Scientist: The target is a bacterial RidA family protein: MQSGAVYSDQAPAAVGPYSQARWAGDFLFVSGQIGLEPAKGQLVNGGVQFQAIQAMRNLAAILQAAGLGWTQVVKVTIFLANMVDFAVVNQAYASFFEEGAALPARVCVAVAGLPKGALVEIEAVACKG

The starting antibody Fv, numbered sequentially along each chain, is: VH: QVQLQESGPGLVKPSETLSLTCTVSGFRISRLEVHWVRQAPGKGLEWLGVIRNDGKTYYNTPFTSRLTISVDTSKNQFSLKLSSVTAADTAVYYCARERISRGLHWGQGTLVTVSS VL: EIVLTQSPDFQSVTPKEKVTITCRASQSDEGFLHWYQQKPDQSPKLLIKHNIVLQSGIPSRFSGSGSGTDFTLTINSLEAEDAATYYCQQYNSYPWTFGQGTKLEIK

Colleague: All structures and binding effects here are model predictions, so experiments might show something different.

Scientist: What does VL E30H do to the starting template?

Colleague: The glutamate rests against target V44 and hydrogen-bonds to the backbone of target N45, while its own backbone bonds to target R57. With histidine, predicted binding is reduced, so the template stays. No reliable pose emerges to explain why.

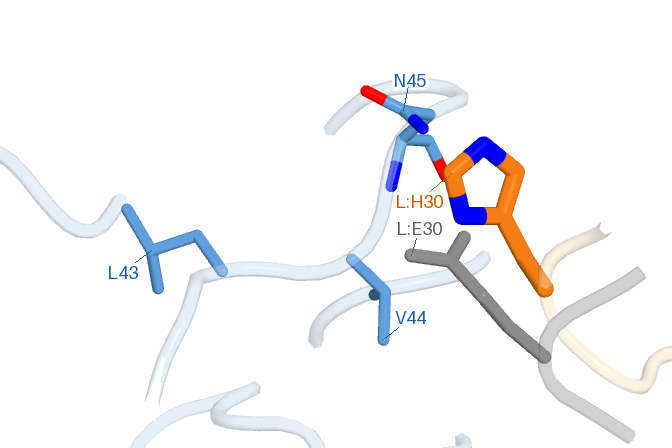
VL E30H is overlaid on the template's pose, with the old side chain gray, the new one orange, and target L43, V44 and N45 blue. The close-ups each come from a single predicted structure, whose polar contacts are dashed; some don't hold up in repeat predictions, and the text doesn't count them.

Scientist: What about VH S101R + VL E30Y + VL N92F?

Colleague: Besides those glutamate contacts, VH S101 grazes target Q49 and S95, and VL N92 grazes target F50. Predicted binding is greatly improved, and this becomes the template. VL Y30 keeps the glutamate's hydrogen bonds, adds another to target N45, and lies against target E37, V44 and N45. VL F92 covers target N45 and F50, while VH R101 only brushes target S95. The rings plausibly bury more surface, but this trial cannot apportion credit.

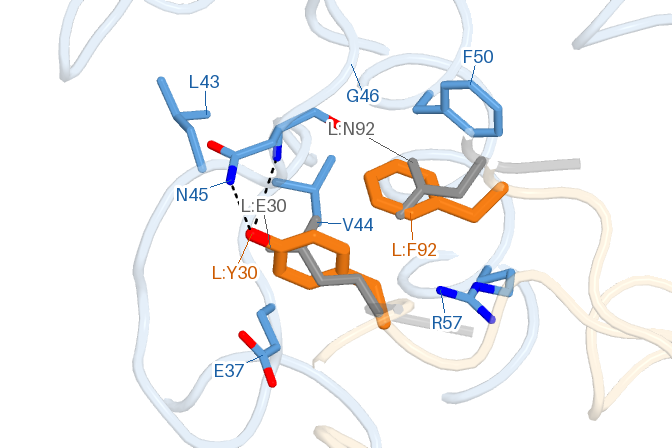
VL E30Y + VL N92F are shown with target E37, V44, N45, F50 and R57.

Scientist: How does VH I100V fare?

Colleague: In this template, the CDR-H3 isoleucine only skims target Q91 and S95. Predicted binding is essentially unchanged, and isoleucine stays. Valine settles against target Q91, so the extra carbon seems to matter little.

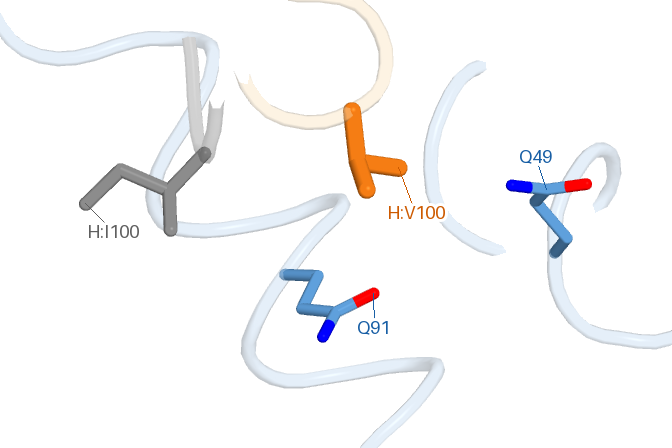
VH I100V is shown in the variant's pose beside target Q49 and Q91.

Scientist: And VL F32L?

Colleague: This CDR-L1 phenylalanine nestles among target V44, F50, I53, Q54 and R57. Leucine is expected to hurt badly and is dropped. The variant cannot be placed confidently, perhaps because a smaller, branched side chain cannot fill the space a flat ring occupies.

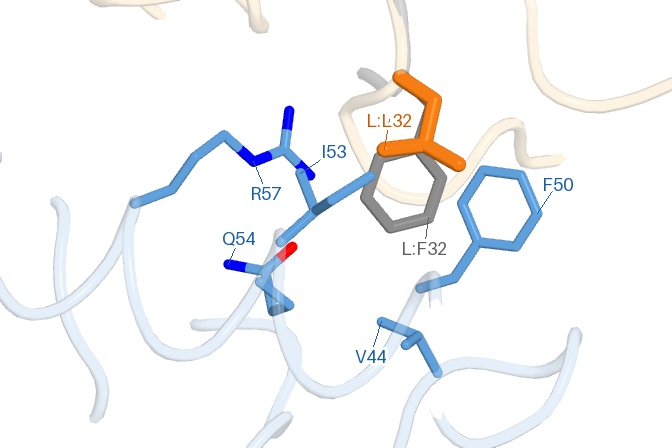
VL F32L is overlaid on the template's pose among target V44, F50, I53, Q54 and R57.

Scientist: What happens with VH R102K + VL G31D + VL F32Y?

Colleague: VH R102 leans on target S95, the VL G31 backbone hydrogen-bonds to target R57, and VL F32 occupies that largely hydrophobic patch. Predicted binding is sharply reduced, so the template holds. With no dependable pose, this trial cannot single out a cause.

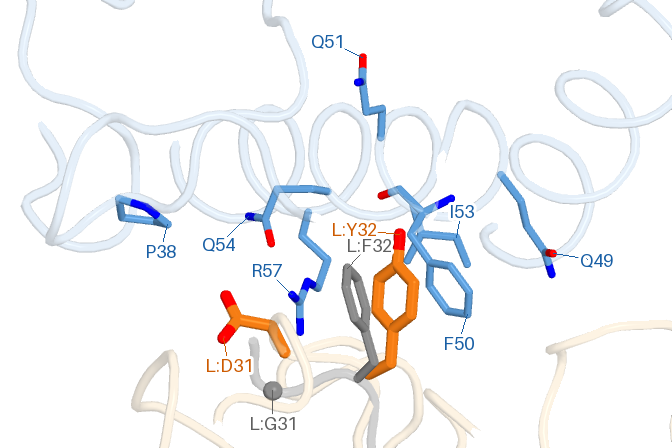
VL G31D + VL F32Y are overlaid on the template's pose near target F50, I53, Q54 and R57.

Scientist: What does VL Y91D do?

Colleague: The CDR-L3 tyrosine sits against target F50. Aspartate is expected to hurt severely and is not kept. There is no trustworthy pose, but trading a ring for a short, charged group probably sacrifices nonpolar packing.

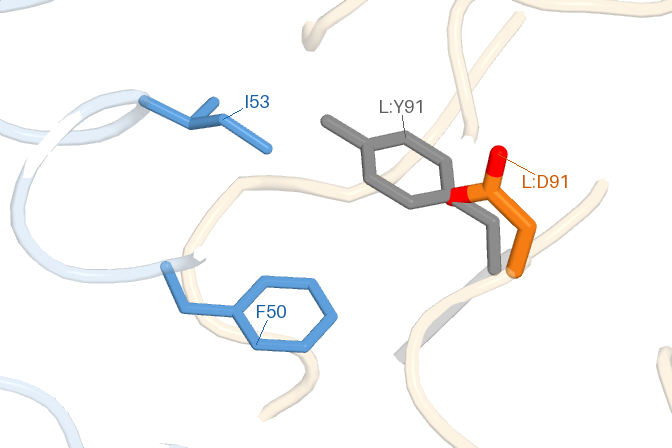
VL Y91D is overlaid on the template's pose beside target F50 and I53.

Scientist: And VL F32Y + VL Y91N + VL F92T?

Colleague: All three original rings touch target F50, and VL F92 also meets target N45. Predicted binding is greatly reduced, and the template stands. The binding geometry is uncertain. Disrupting this aromatic cluster is a plausible cause, though the individual effects are not separated.

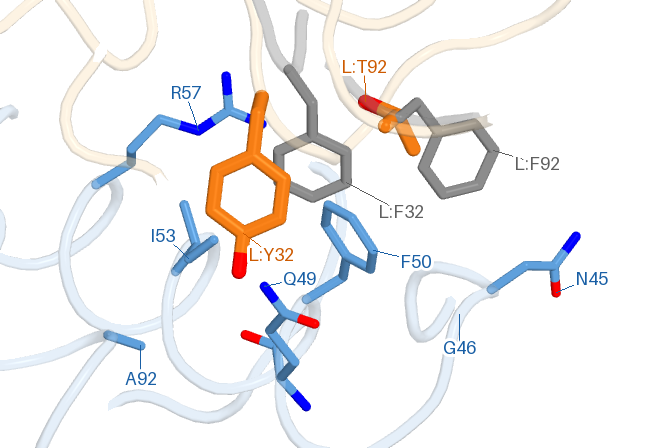
VL F32Y + VL F92T are overlaid on the template's pose near target N45, F50, I53 and R57.

Scientist: What about VL F32Y alone?

Colleague: The phenylalanine contacts target V44, F50, I53, Q54 and R57. Adding just a hydroxyl is expected to hurt badly, so phenylalanine stays. No convincing pose results; the site may lack room or a hydrogen-bond partner for that group. This mutation could suffice to explain both earlier combinations containing it, without clearing their other mutations.

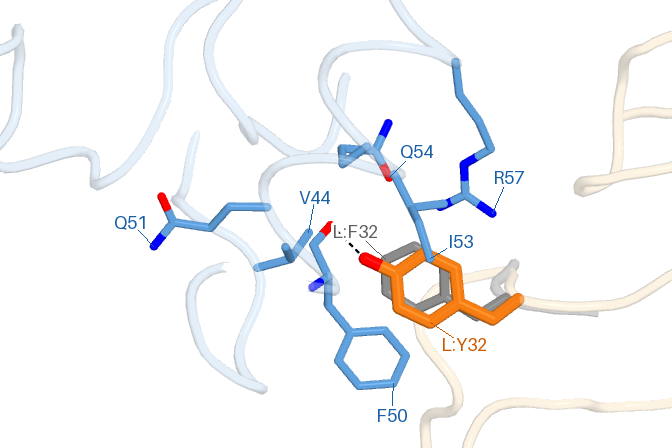
VL F32Y is shown with target V44, F50, I53, Q54 and R57.

Scientist: How does the reversion VH R101S fare?

Colleague: The arginine makes only glancing contact with target S95. Predicted binding is improved, and serine joins the template. It hydrogen-bonds to target Q49, touches target I53, and bonds through its backbone to target S95. Elsewhere, VL Y91 gains contact with target I53, while VL Y30 loses its bond to the target N45 backbone, and VL H50 and S56 stop packing against target R57 and E98, respectively. A small polar residue apparently fits better than a long, charged one.

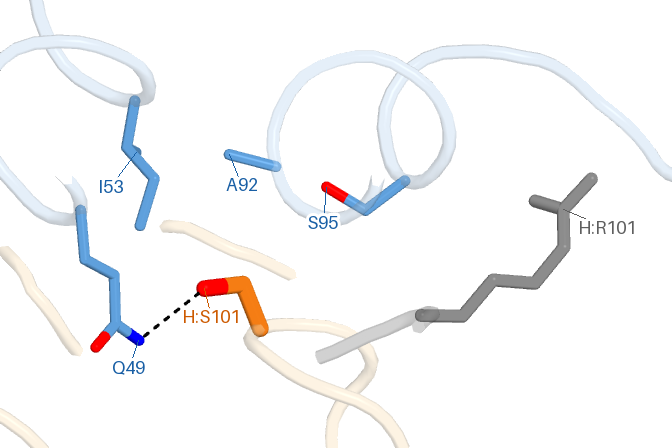
VH R101S is shown in the variant's pose with target Q49, I53, A92 and S95.

Scientist: And the reversion VL Y30E?

Colleague: The tyrosine spans target E37, V44 and N45, with hydrogen bonds to N45 and, through its backbone, target R57. Predicted binding is greatly reduced, so tyrosine remains. Glutamate keeps the backbone bond and forms a salt bridge with target K40, but sits near the negative target E37. Lost packing and repulsion probably outweigh that bridge. This isolates VL Y30 as an important contributor.

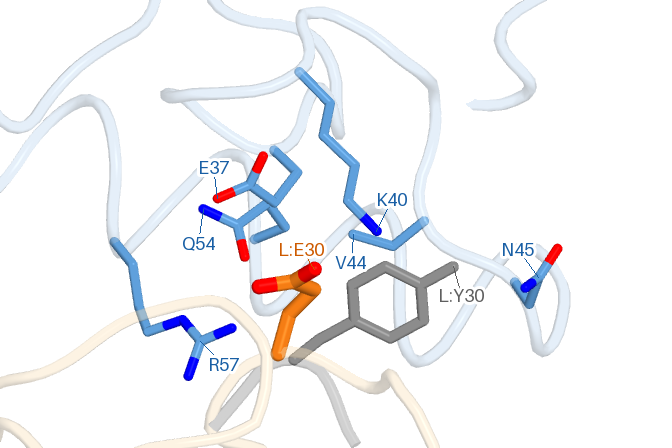
VL Y30E is shown with target E37, K40, V44, N45 and R57.

Scientist: What does VL F32Y do now that VH S101 is back?

Colleague: Here the phenylalanine touches target V44, F50, I53 and R57. Tyrosine is again expected to hurt severely and is set aside. It still yields no reliable pose, suggesting the intolerance is local to this site.

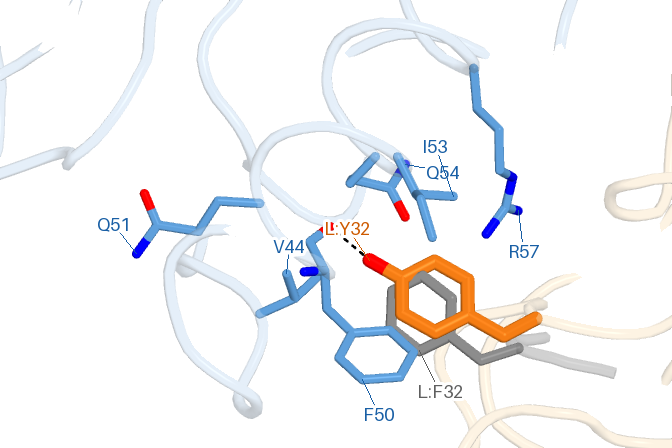
VL F32Y appears among target V44, F50, I53, Q54 and R57.

Scientist: What about VH R102Y?

Colleague: This CDR-H3 arginine rests on target S95. Tyrosine is expected to help and enters the template. It contacts both target Q91 and S95, so its flat ring probably covers this helical surface better than the flexible arginine.

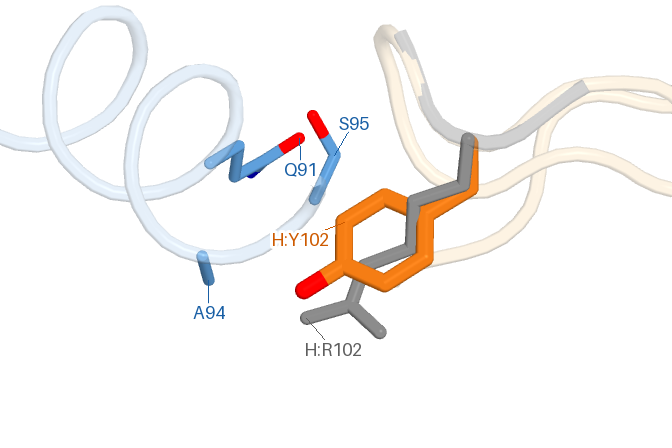
VH R102Y is shown beside target Q91, A94 and S95.

Scientist: How does VH Y102E + VL Y30K + VL F32Y fare?

Colleague: VH Y102 covers target Q91 and S95, VL Y30 lies along the target loop around V44, and VL F32 fills the patch around target F50. Predicted binding is sharply reduced, and none is kept. The pose shifts, with no new residue holding a steady target contact. VL H50 loses its contacts with target I53 and R57, and VL I52 also leaves target R57. VL F32Y is a likely contributor, but the others may add to the loss.

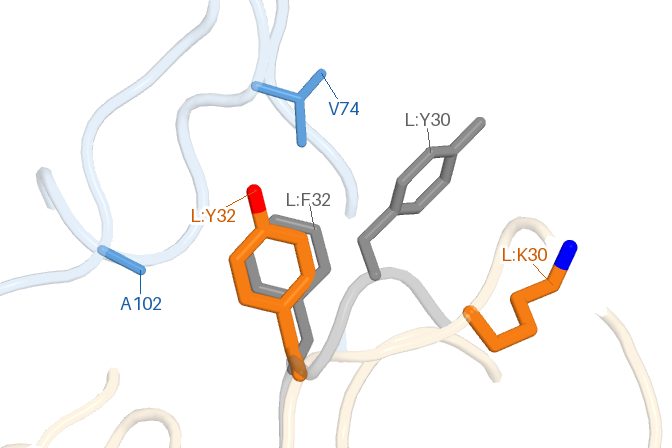
VL Y30K + VL F32Y are shown in the variant's pose with target V74 and A102.

Scientist: And VH I100P?

Colleague: The isoleucine now lies against target Q49 and Q91. Predicted binding is about the same, leaving the template as it is. Proline retains only the contact with target Q91; as with valine, the exact shape seems unimportant.

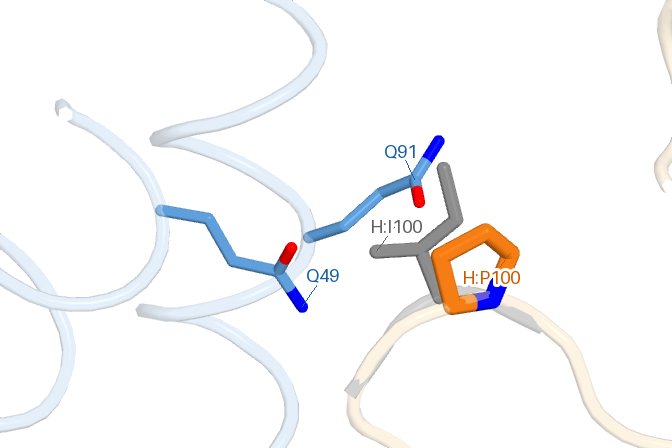
VH I100P is shown with target Q49 and Q91.

Scientist: What does VL F92L do?

Colleague: This CDR-L3 ring reaches target N45 and F50. Leucine is expected to hurt, so phenylalanine stays. Leucine touches only target F50, suggesting that the ring's greater reach matters.

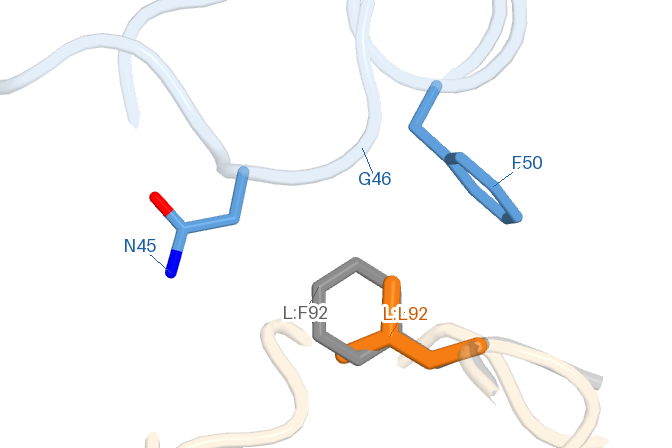
VL F92L is shown beside target N45, G46 and F50.

Scientist: What about VL G31D + VL I52E + VL V53M?

Colleague: The VL G31 backbone bonds to target R57, while in CDR-L2, VL I52 leans on target R57 and VL V53 on target F96. Predicted binding is greatly reduced, and the template is retained. No dependable pose shows which mutation is responsible, but adding acidic residues near an arginine evidently guarantees no benefit.

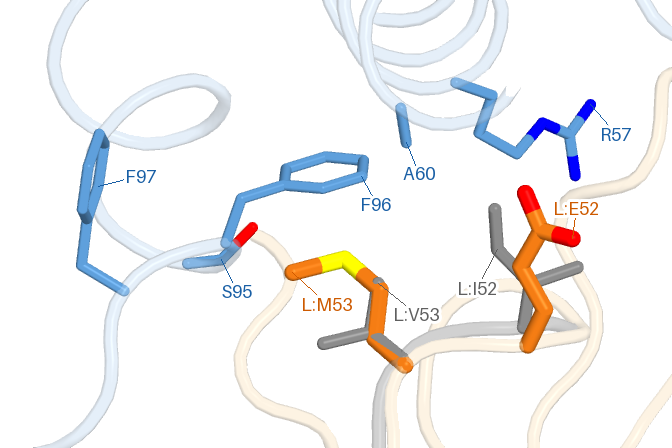
VL I52E + VL V53M are overlaid on the template's pose near target R57, A60 and F96.

Scientist: Which design ranks best overall?

Colleague: The one carrying VH R102Y + VL E30Y + VL N92F, with predicted binding greatly improved over the start and a confidently modelled interface: VH: QVQLQESGPGLVKPSETLSLTCTVSGFRISRLEVHWVRQAPGKGLEWLGVIRNDGKTYYNTPFTSRLTISVDTSKNQFSLKLSSVTAADTAVYYCARERISYGLHWGQGTLVTVSS VL: EIVLTQSPDFQSVTPKEKVTITCRASQSDYGFLHWYQQKPDQSPKLLIKHNIVLQSGIPSRFSGSGSGTDFTLTINSLEAEDAATYYCQQYFSYPWTFGQGTKLEIK

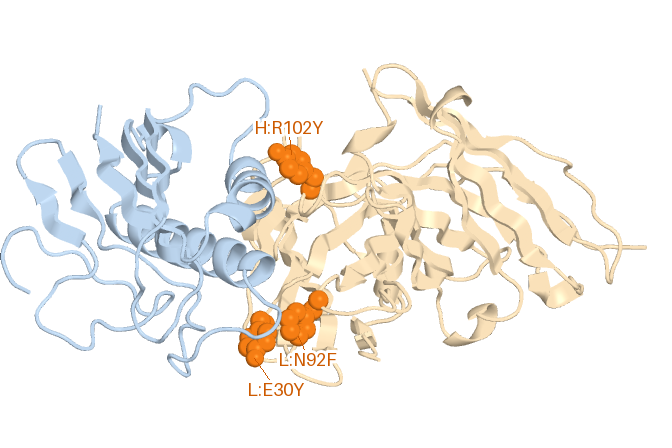
The final complex shows the target in pale blue and the binder in pale orange, with side chains that differ from the start as orange spheres.

Scientist: So what does this target want from a binder?

Colleague: The predictions favor aromatic rings around target F50 and I53 and the neighboring loop: phenylalanine at VL 32 and 92, and tyrosine at VL 30 and 91. In CDR-H3, they favor a small hydrogen-bonding serine at VH 101, facing target Q49, and tyrosine at VH 102, against target Q91 and S95. VH 100 tolerates isoleucine, valine or proline.

The modelled interface also holds target R57 through backbone hydrogen bonds from VL Y30, G31 and H50, and covers target F96 with VL H50 and V53, though no trial isolates those contacts.

The predictions argue against leucine at VL 32 or 92, aspartate at VL 91, glutamate or histidine at VL 30, and arginine at VH 101. Aromatic character alone is not enough: at VL 32, even tyrosine's extra hydroxyl is expected to hurt badly.